Side-chain substitutions in a minibinder against cysteine-rich protein 1

The binding site on this ecdysozoan cysteine-rich protein 1 posed a problem of mixed chemistry. It was built mostly from loops, with aromatic rings beside charged side chains and exposed backbone, so a binder had to cover nonpolar surface without leaving polar groups buried and unpaired. All structures and effects on binding described here came from computational prediction, and are plausible estimates rather than measurements.

Target sequence: MPFKPVEHPKCPKCGKSVYAAEEMNAGGYKWHKFCFKCELCNKLLDSTNVAPHEAELYCKQCHGRKFGPKGVGFGLDLPINEFQMESTDDSGSIHSTNQSNS

Starting minibinder, 75 residues: SSLYDIYRLMKRAVAENAGKFPPEVVDFLNEVLDLTEMAIDVGFSKRDIREHLEAYKQEGAEEGIEILLEIFDAN

Predicted complex (target, then binder):
Amino acid sequence: MPFKPVEHPKCPKCGKSVYAAEEMNAGGYKWHKFCFKCELCNKLLDSTNVAPHEAELYCKQCHGRKFGPKGVGFGLDLPINEFQMESTDDSGSIHSTNQSNS
Amino acid sequence: SSLYDIYRLMKRAVAENAGKFPPEVVDFLNEVLDLTEMAIDVGFSKRDIREHLEAYKQEGAEEGIEILLEIFDAN
């Protein structure tokens, strides 16, 4: 049996190995499904509703409330003066203006 | 039995059956159980936890996982 202790990535939430059987990907990290929860509301997330920020996960609603200019209309700490800029996707905060992928 | 009692029974079963498996499989089973304890802590239901255990069969230690599932299903 070629089953041997292979080094696996560590989940940022709990620090334990993430196996392929249950891995979730977000924010450049791997996570357990049961760790895939919003840091603010504890809602269980999936790939369709997660909004990562650094090594933390948020649902899209909480992410917008905490980091997003779309929820406030003025986020002077962000380069968002142009609201018609197709709003930054989940990765846009890292690239700031990489909203056009077409 | 509470989910923590089931968890403890499964931990005991791994220890009792350790001689049947390579050490790396035993280490894997114990890590699966550590992850199971954490799922209980965050409030996963018994059925959700069963699904998590079942999913680990994909890692190639099916006989070990089946021992855990037999205990889980019996309690």

The binder met the target mainly through helices 2 and 3 and nearby loops. Each trial made substitutions in the current lead, initially the starting design, and was compared with it.

Trial 1. Phe44 to Val, Glu51 to His and Gly60 to Leu were made together. Loop residue Phe44 had rested against target Lys33, Phe34 and Leu44, while the other two had little or no contact. Predicted affinity was about unchanged. Val44 reached only target Phe34, and several contacts with target Phe3 disappeared, so the contacts did not explain this tolerance.

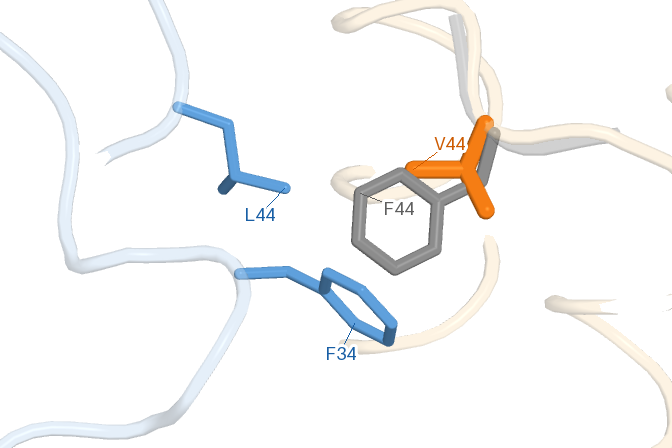
Phe44 to Val near target Phe34 and Leu44, with the old binder laid onto the new pose (old side chain gray, new one orange, target residues blue). In every panel, a dashed line is a polar contact in that particular model; the text goes by what most predictions agree on, which may be fewer bonds.

Trial 2. His52 to Leu replaced a helix 3 residue that hydrogen-bonded to target Glu22. The substitution was predicted to be harmless, though no improvement. Leucine only grazed target Glu22 and Phe34, but binder Tyr56 gained a hydrogen bond to that glutamate, which may have compensated.

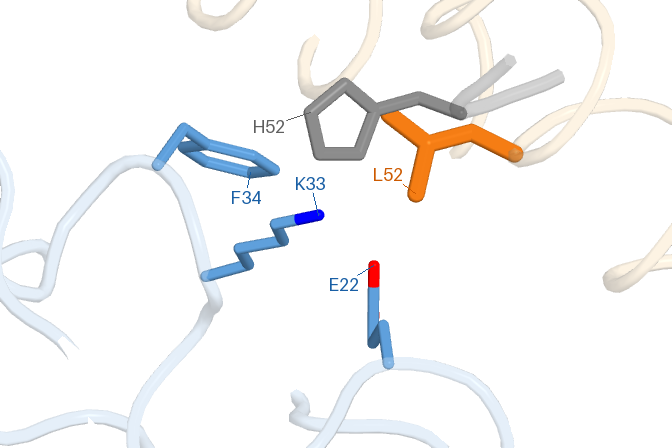
His52 to Leu beside target Glu22, Lys33 and Phe34.

Trial 3. Leu35 to Arg changed a helix 2 residue that lay against target Lys16, Tyr19, His32 and Phe34. Predicted binding was weaker. No reliable pose emerged; possibly, with the neighboring side chains of this design, the new charge could not repay the cost of shedding its water.

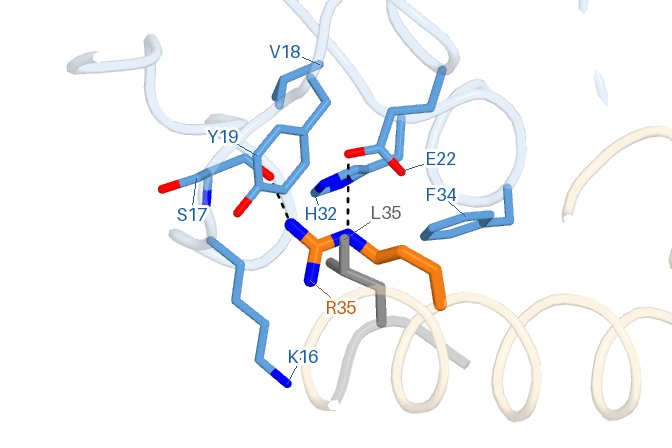
Leu35 to Arg among target Lys16, Tyr19, Glu22, His32 and Phe34.

Trial 4. Phe28 to Met, in helix 2, replaced a ring that touched target Phe3 and Tyr19. The calculation had no clear preference. Methionine kept the contact with target Tyr19 but not Phe3, suggesting that a flexible nonpolar chain could do enough of the ring's work.

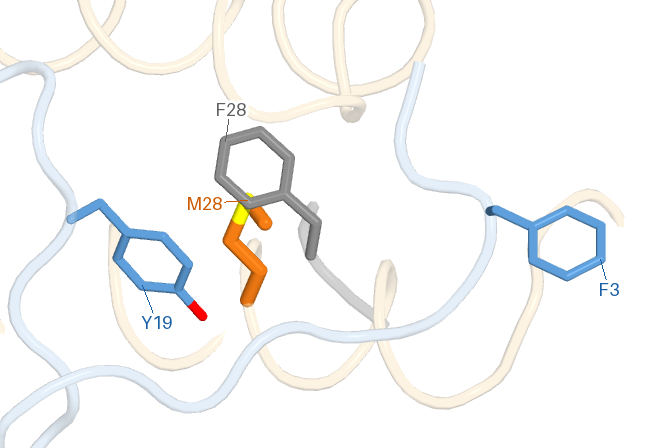
Phe28 to Met with target Phe3 and Tyr19.

Trial 5. This trial combined Glu24 to Ala, Ala39 to Ser and Glu59 to Thr. Loop residue Glu24 had touched target Phe3 and Pro5, and Ala39 in helix 2 had touched target Phe34. Glu59 in helix 3 had met target Tyr19 and hydrogen-bonded to the backbone of target Ala20 and Ala21. Predicted affinity decreased, and the pose was uncertain. Threonine may have been too short to reach that backbone, although its effect was not isolated.

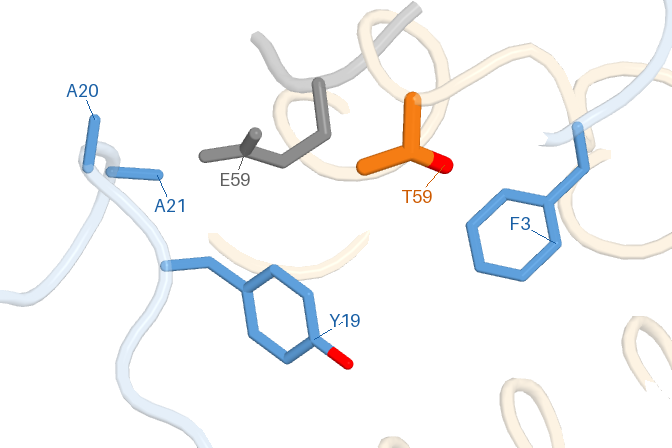
Glu59 to Thr near target Phe3, Tyr19, Ala20 and Ala21.

Trial 6. Phe28 to Tyr added a hydroxyl to the ring contacting target Phe3 and Tyr19. Predicted binding stayed much the same. Tyrosine retained both partners, so the hydroxyl appeared to be accommodated without contributing much.

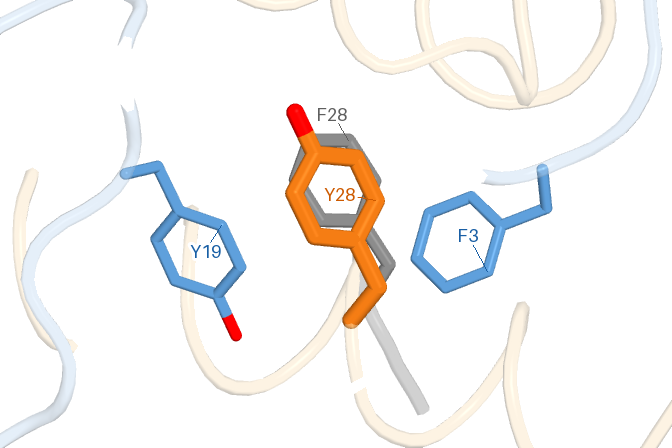
Phe28 to Tyr with target Phe3 and Tyr19.

Trial 7. Ala39 to Gly accompanied Tyr56 to Arg and Glu59 to Val. Ala39 had contacted target Phe34, Tyr56 in helix 3 had lain against target Tyr19 and Glu22, and Glu59 had engaged target Tyr19 through Ala21. The calculation strongly disfavored the set and gave no dependable pose. Losing both a ring and a hydrogen-bond acceptor plausibly loosened helix 3 from the target, while glycine may have destabilized helix 2.

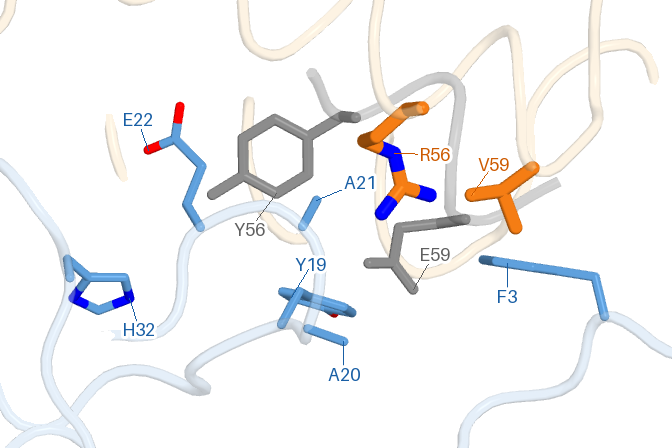
Glu59 to Val and Tyr56 to Arg, laid onto the earlier design's pose, near target Tyr19, Ala20, Ala21 and Glu22.

Trial 8. Phe28 to Asn was paired with Glu51 to Gly. Phe28 had touched target Phe3 and Tyr19, whereas Glu51 had no lasting partner. The pair was predicted to be harmful, and the binder could not be placed reliably. Small, polar asparagine probably suited the aromatic patch less than methionine or tyrosine had, though glycine in helix 3 could also have been responsible.

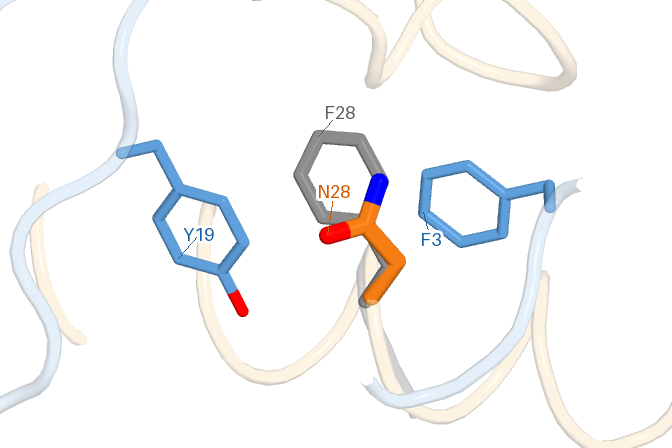
Phe28 to Asn, laid onto the earlier design's pose, with target Phe3 and Tyr19.

Trial 9. The substitutions were Val42 to Met, Phe44 to Trp and Glu51 to Tyr. Val42 in helix 2 had brushed target Phe34 and Lys37, Phe44 had covered target Lys33, Phe34 and Leu44, and Glu51 had made no regular contact. Predicted affinity fell. The geometry was unresolved, but two enlarged side chains may have crowded the area around target Phe34.

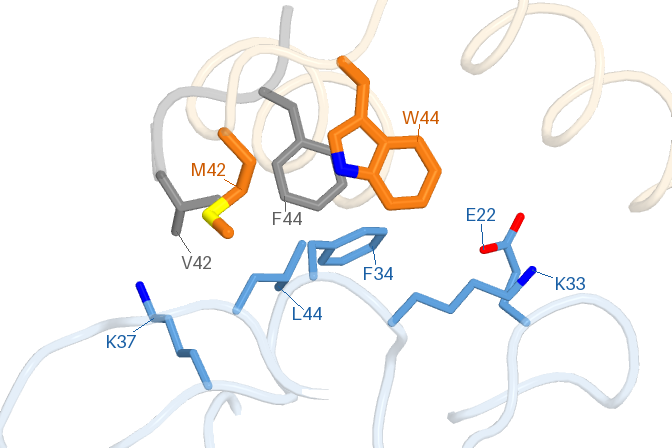
Phe44 to Trp and Val42 to Met near target Lys33, Phe34, Lys37 and Leu44.

Trial 10. Glu37 to Lys in helix 2 came with Ala55 to Gly in helix 3. Glu37 had no persistent target contact, and Ala55 only skimmed target Ala21. Predicted binding was stronger, and this became the current lead. Neither new residue added a contact. Elsewhere, binder Val42 settled against target Phe34, binder Tyr56 replaced His52 as hydrogen-bond partner of target Glu22, and binder Glu59 lost its bond to target Ala20. The benefit was probably indirect and could not be assigned to either substitution.

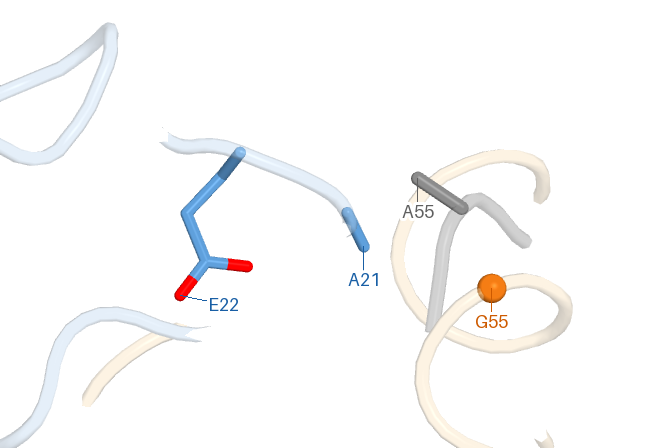
Ala55 to Gly beside target Ala21 and Glu22.

Trial 11. Pro22 to Glu, Leu35 to Arg and His52 to Leu were combined. Loop residue Pro22 had no regular partner, Leu35 lay against target Lys16, Tyr19, His32 and Phe34, and His52 now only grazed target Ala21, Glu22 and Lys33. Predicted affinity increased greatly, and all three entered the current lead. Arg35 formed a salt bridge with target Glu22, hydrogen-bonded to the backbone of target Ser17, and lay along target Tyr19 and Phe34. Leu52 also contacted target Glu22, while the binder's new Glu22 made no lasting contact. Since arginine alone had been disfavored in trial 3, its value apparently depended on context. Replacing His52 may have opened access to the target carboxylate, though the loop change or the trial 10 substitutions could also have mattered.

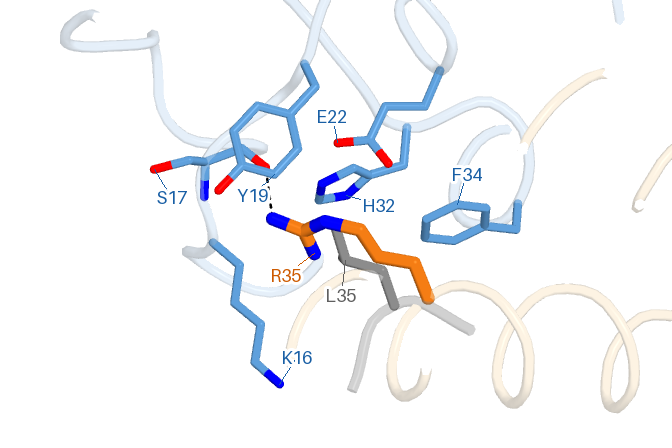
Leu35 to Arg among target Ser17, Tyr19, Glu22, His32 and Phe34.

Trial 12. Binder Glu22 to Pro was tried with Leu52 to Trp and Tyr56 to Leu. The first position had no steady partner. Leu52 and Tyr56 both touched target Glu22, with Tyr56 also hydrogen-bonding to it and contacting target Tyr19. Predicted binding was much weaker, with no trustworthy pose. Leucine could not supply tyrosine's hydrogen bond, and tryptophan may have crowded the salt bridge.

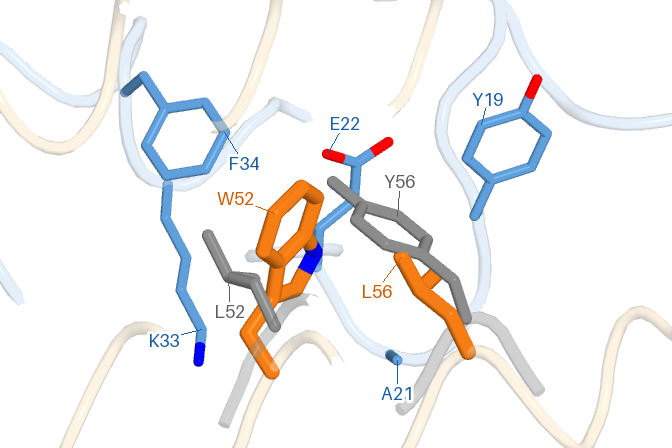
Leu52 to Trp and Tyr56 to Leu near target Tyr19, Glu22 and Phe34.

Trial 13. Val42 to Trp enlarged a residue resting against target Phe34 and Leu44. This was predicted to be very harmful. No convincing pose was found, but the likeliest explanation was that the indole ring exceeded the space that valine had filled.

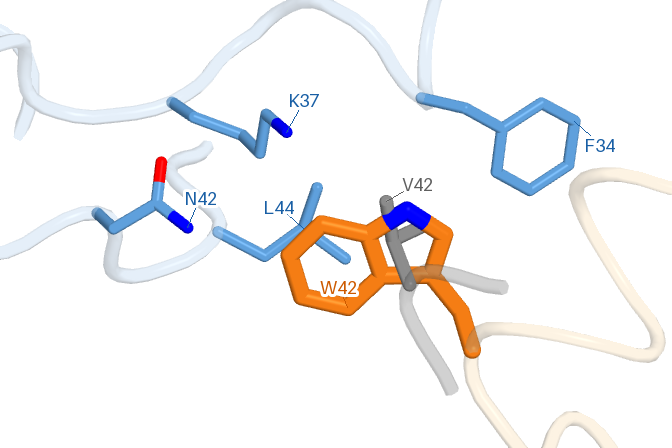
Val42 to Trp with target Phe34, Lys37, Asn42 and Leu44.

Trial 14. Arg35 to Ser, Val42 to Thr and Ala61 to Gly were made together. Arg35 had linked target Ser17, Tyr19, Glu22 and Phe34, Val42 had met target Phe34 and Leu44, and loop residue Ala61 had touched target Phe3. Predicted affinity decreased sharply. Ser35 hydrogen-bonded to target Glu22 and still touched target Phe34, Thr42 added a bond to the backbone of target Phe34, and Gly61 made only faint contact. The new hydrogen bonds apparently could not replace arginine's charge and reach together with alanine's packing.

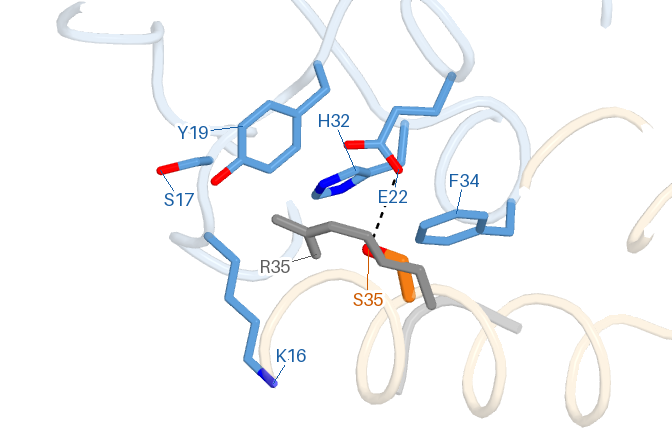
Arg35 to Ser among target Ser17, Tyr19, Glu22 and Phe34.

Trial 15. Glu24 to Tyr was paired with Arg35 to Leu. Glu24 by now only brushed target Phe3, while Arg35 bonded to target Glu22 and Ser17. The pair was strongly disfavored by the calculation. Tyr24 reached target Pro5, and Leu35 regained its original contacts with target Lys16, Tyr19, His32 and Phe34. Nonpolar packing seemed a poor exchange for arginine's polar bonds, although tyrosine may have shared the cost.

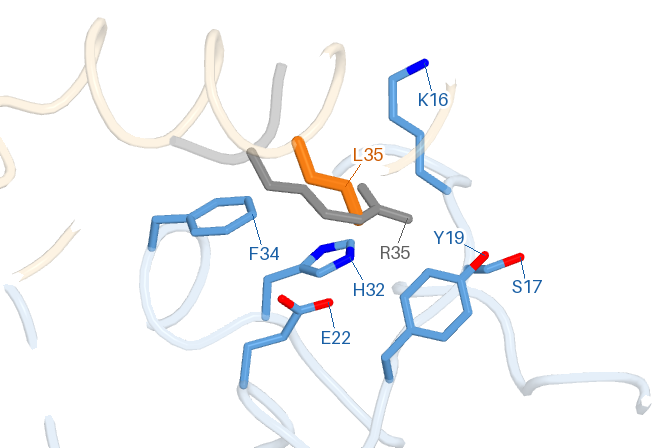
Arg35 to Leu among target Lys16, Tyr19, Glu22, His32 and Phe34.

Trial 16. Glu24 to Gly removed a loop side chain in marginal contact with target Phe3. It was predicted to be helpful and joined the current lead. Glycine itself hardly met the target, but binder Pro23 now touched target Pro2 and formed a backbone-to-backbone hydrogen bond with target Phe3. Binder Phe28 also reached target Pro5. Glycine's small size and conformational freedom probably let the loop lie closer to the target's N-terminal segment.

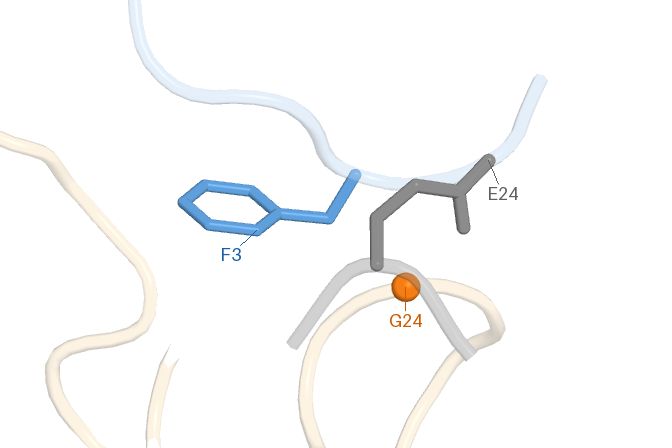
Glu24 to Gly beside target Phe3.

Trial 17. Gln58 to Lys altered a helix 3 residue that skimmed target Ala20 and Ala21. Predicted affinity hardly moved, and the current lead was retained. Lysine only grazed target Ala20, consistent with a peripheral position where the charge found no partner.

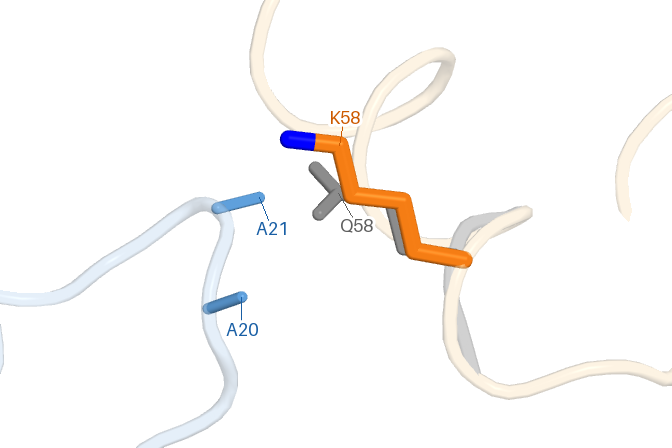
Gln58 to Lys near target Ala20 and Ala21.

Trial 18. Val25 to Ser and Arg35 to Phe both lay in helix 2. Val25 had contacted target Phe3, and Arg35 had engaged target Ser17, Tyr19, Glu22, His32 and Phe34. Predicted binding was far weaker. Phe35 took up the same partners as leucine had, without a salt bridge. Ser25 scarcely reached target Phe3, and packing against target Pro2 and Pro5 was lost. Either region, or both, could have accounted for the decline.

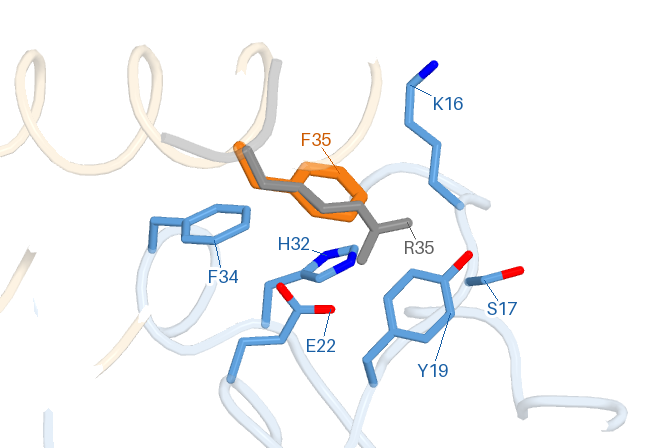
Arg35 to Phe among target Lys16, Tyr19, Glu22, His32 and Phe34.

Trial 19. Phe44 to Gln, Leu52 to Lys and Ala61 to Arg were combined. Phe44 had rested on target Lys33 and Phe34, Leu52 on target Glu22, and Ala61 on target Phe3. The set was predicted to be very harmful, and the pose became uncertain. Making three nonpolar contact residues polar or charged probably sacrificed packing, even though lysine might in principle have paired with target Glu22.

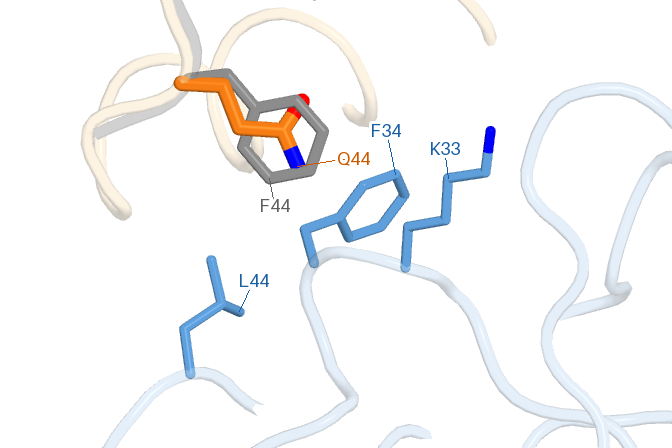
Phe44 to Gln, laid onto the earlier design's pose, near target Lys33, Phe34 and Leu44.

The best design overall came from trial 16. It carried Glu37 to Lys and Ala55 to Gly from trial 10, Pro22 to Glu, Leu35 to Arg and His52 to Leu from trial 11, and Glu24 to Gly. Its predicted binding was far stronger than that of the starting design, and its interface was modelled with confidence.

Final sequence: SSLYDIYRLMKRAVAENAGKFEPGVVDFLNEVLDRTKMAIDVGFSKRDIRELLEGYKQEGAEEGIEILLEIFDAN

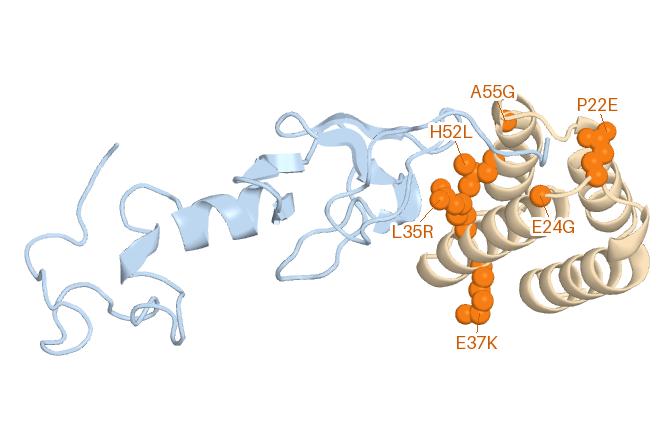
The whole final complex, with the target pale blue, the binder pale orange and the side chains that differ from the start as orange spheres.

Taken together, the predictions favored a polar center flanked by nonpolar contacts. At binder position 35 they preferred arginine, which paired with target Glu22, hydrogen-bonded to target Ser17 and His32, and lay against target Tyr19 and Phe34. This preference appeared in designs with Leu52 and Tyr56 beside the same glutamate, and was absent in the starting design. Once it was established, every set that replaced the arginine, whether with serine, leucine or phenylalanine, was strongly disfavored. Keeping the hydrogen-bonding side chains of binder Tyr56 and Glu59 was also favored, although neither was changed alone. In the final model, Glu59 bonded to target His8 and the backbone of target Ala20.

Around target Phe34, the favored design used nonpolar Met38, Ala39, Val42 and Phe44, with a compact side chain preferred at position 42. Around target Phe3 it used Pro23, Val25, Phe28 and Ala61, aided by glycine at position 24. Binder position 28 accepted tyrosine or methionine in the starting design. The predictions argued against tryptophan at position 42 and, less certainly because the substitutions came in groups, against extra bulk at positions 44 and 52 or polar replacements on either nonpolar flank.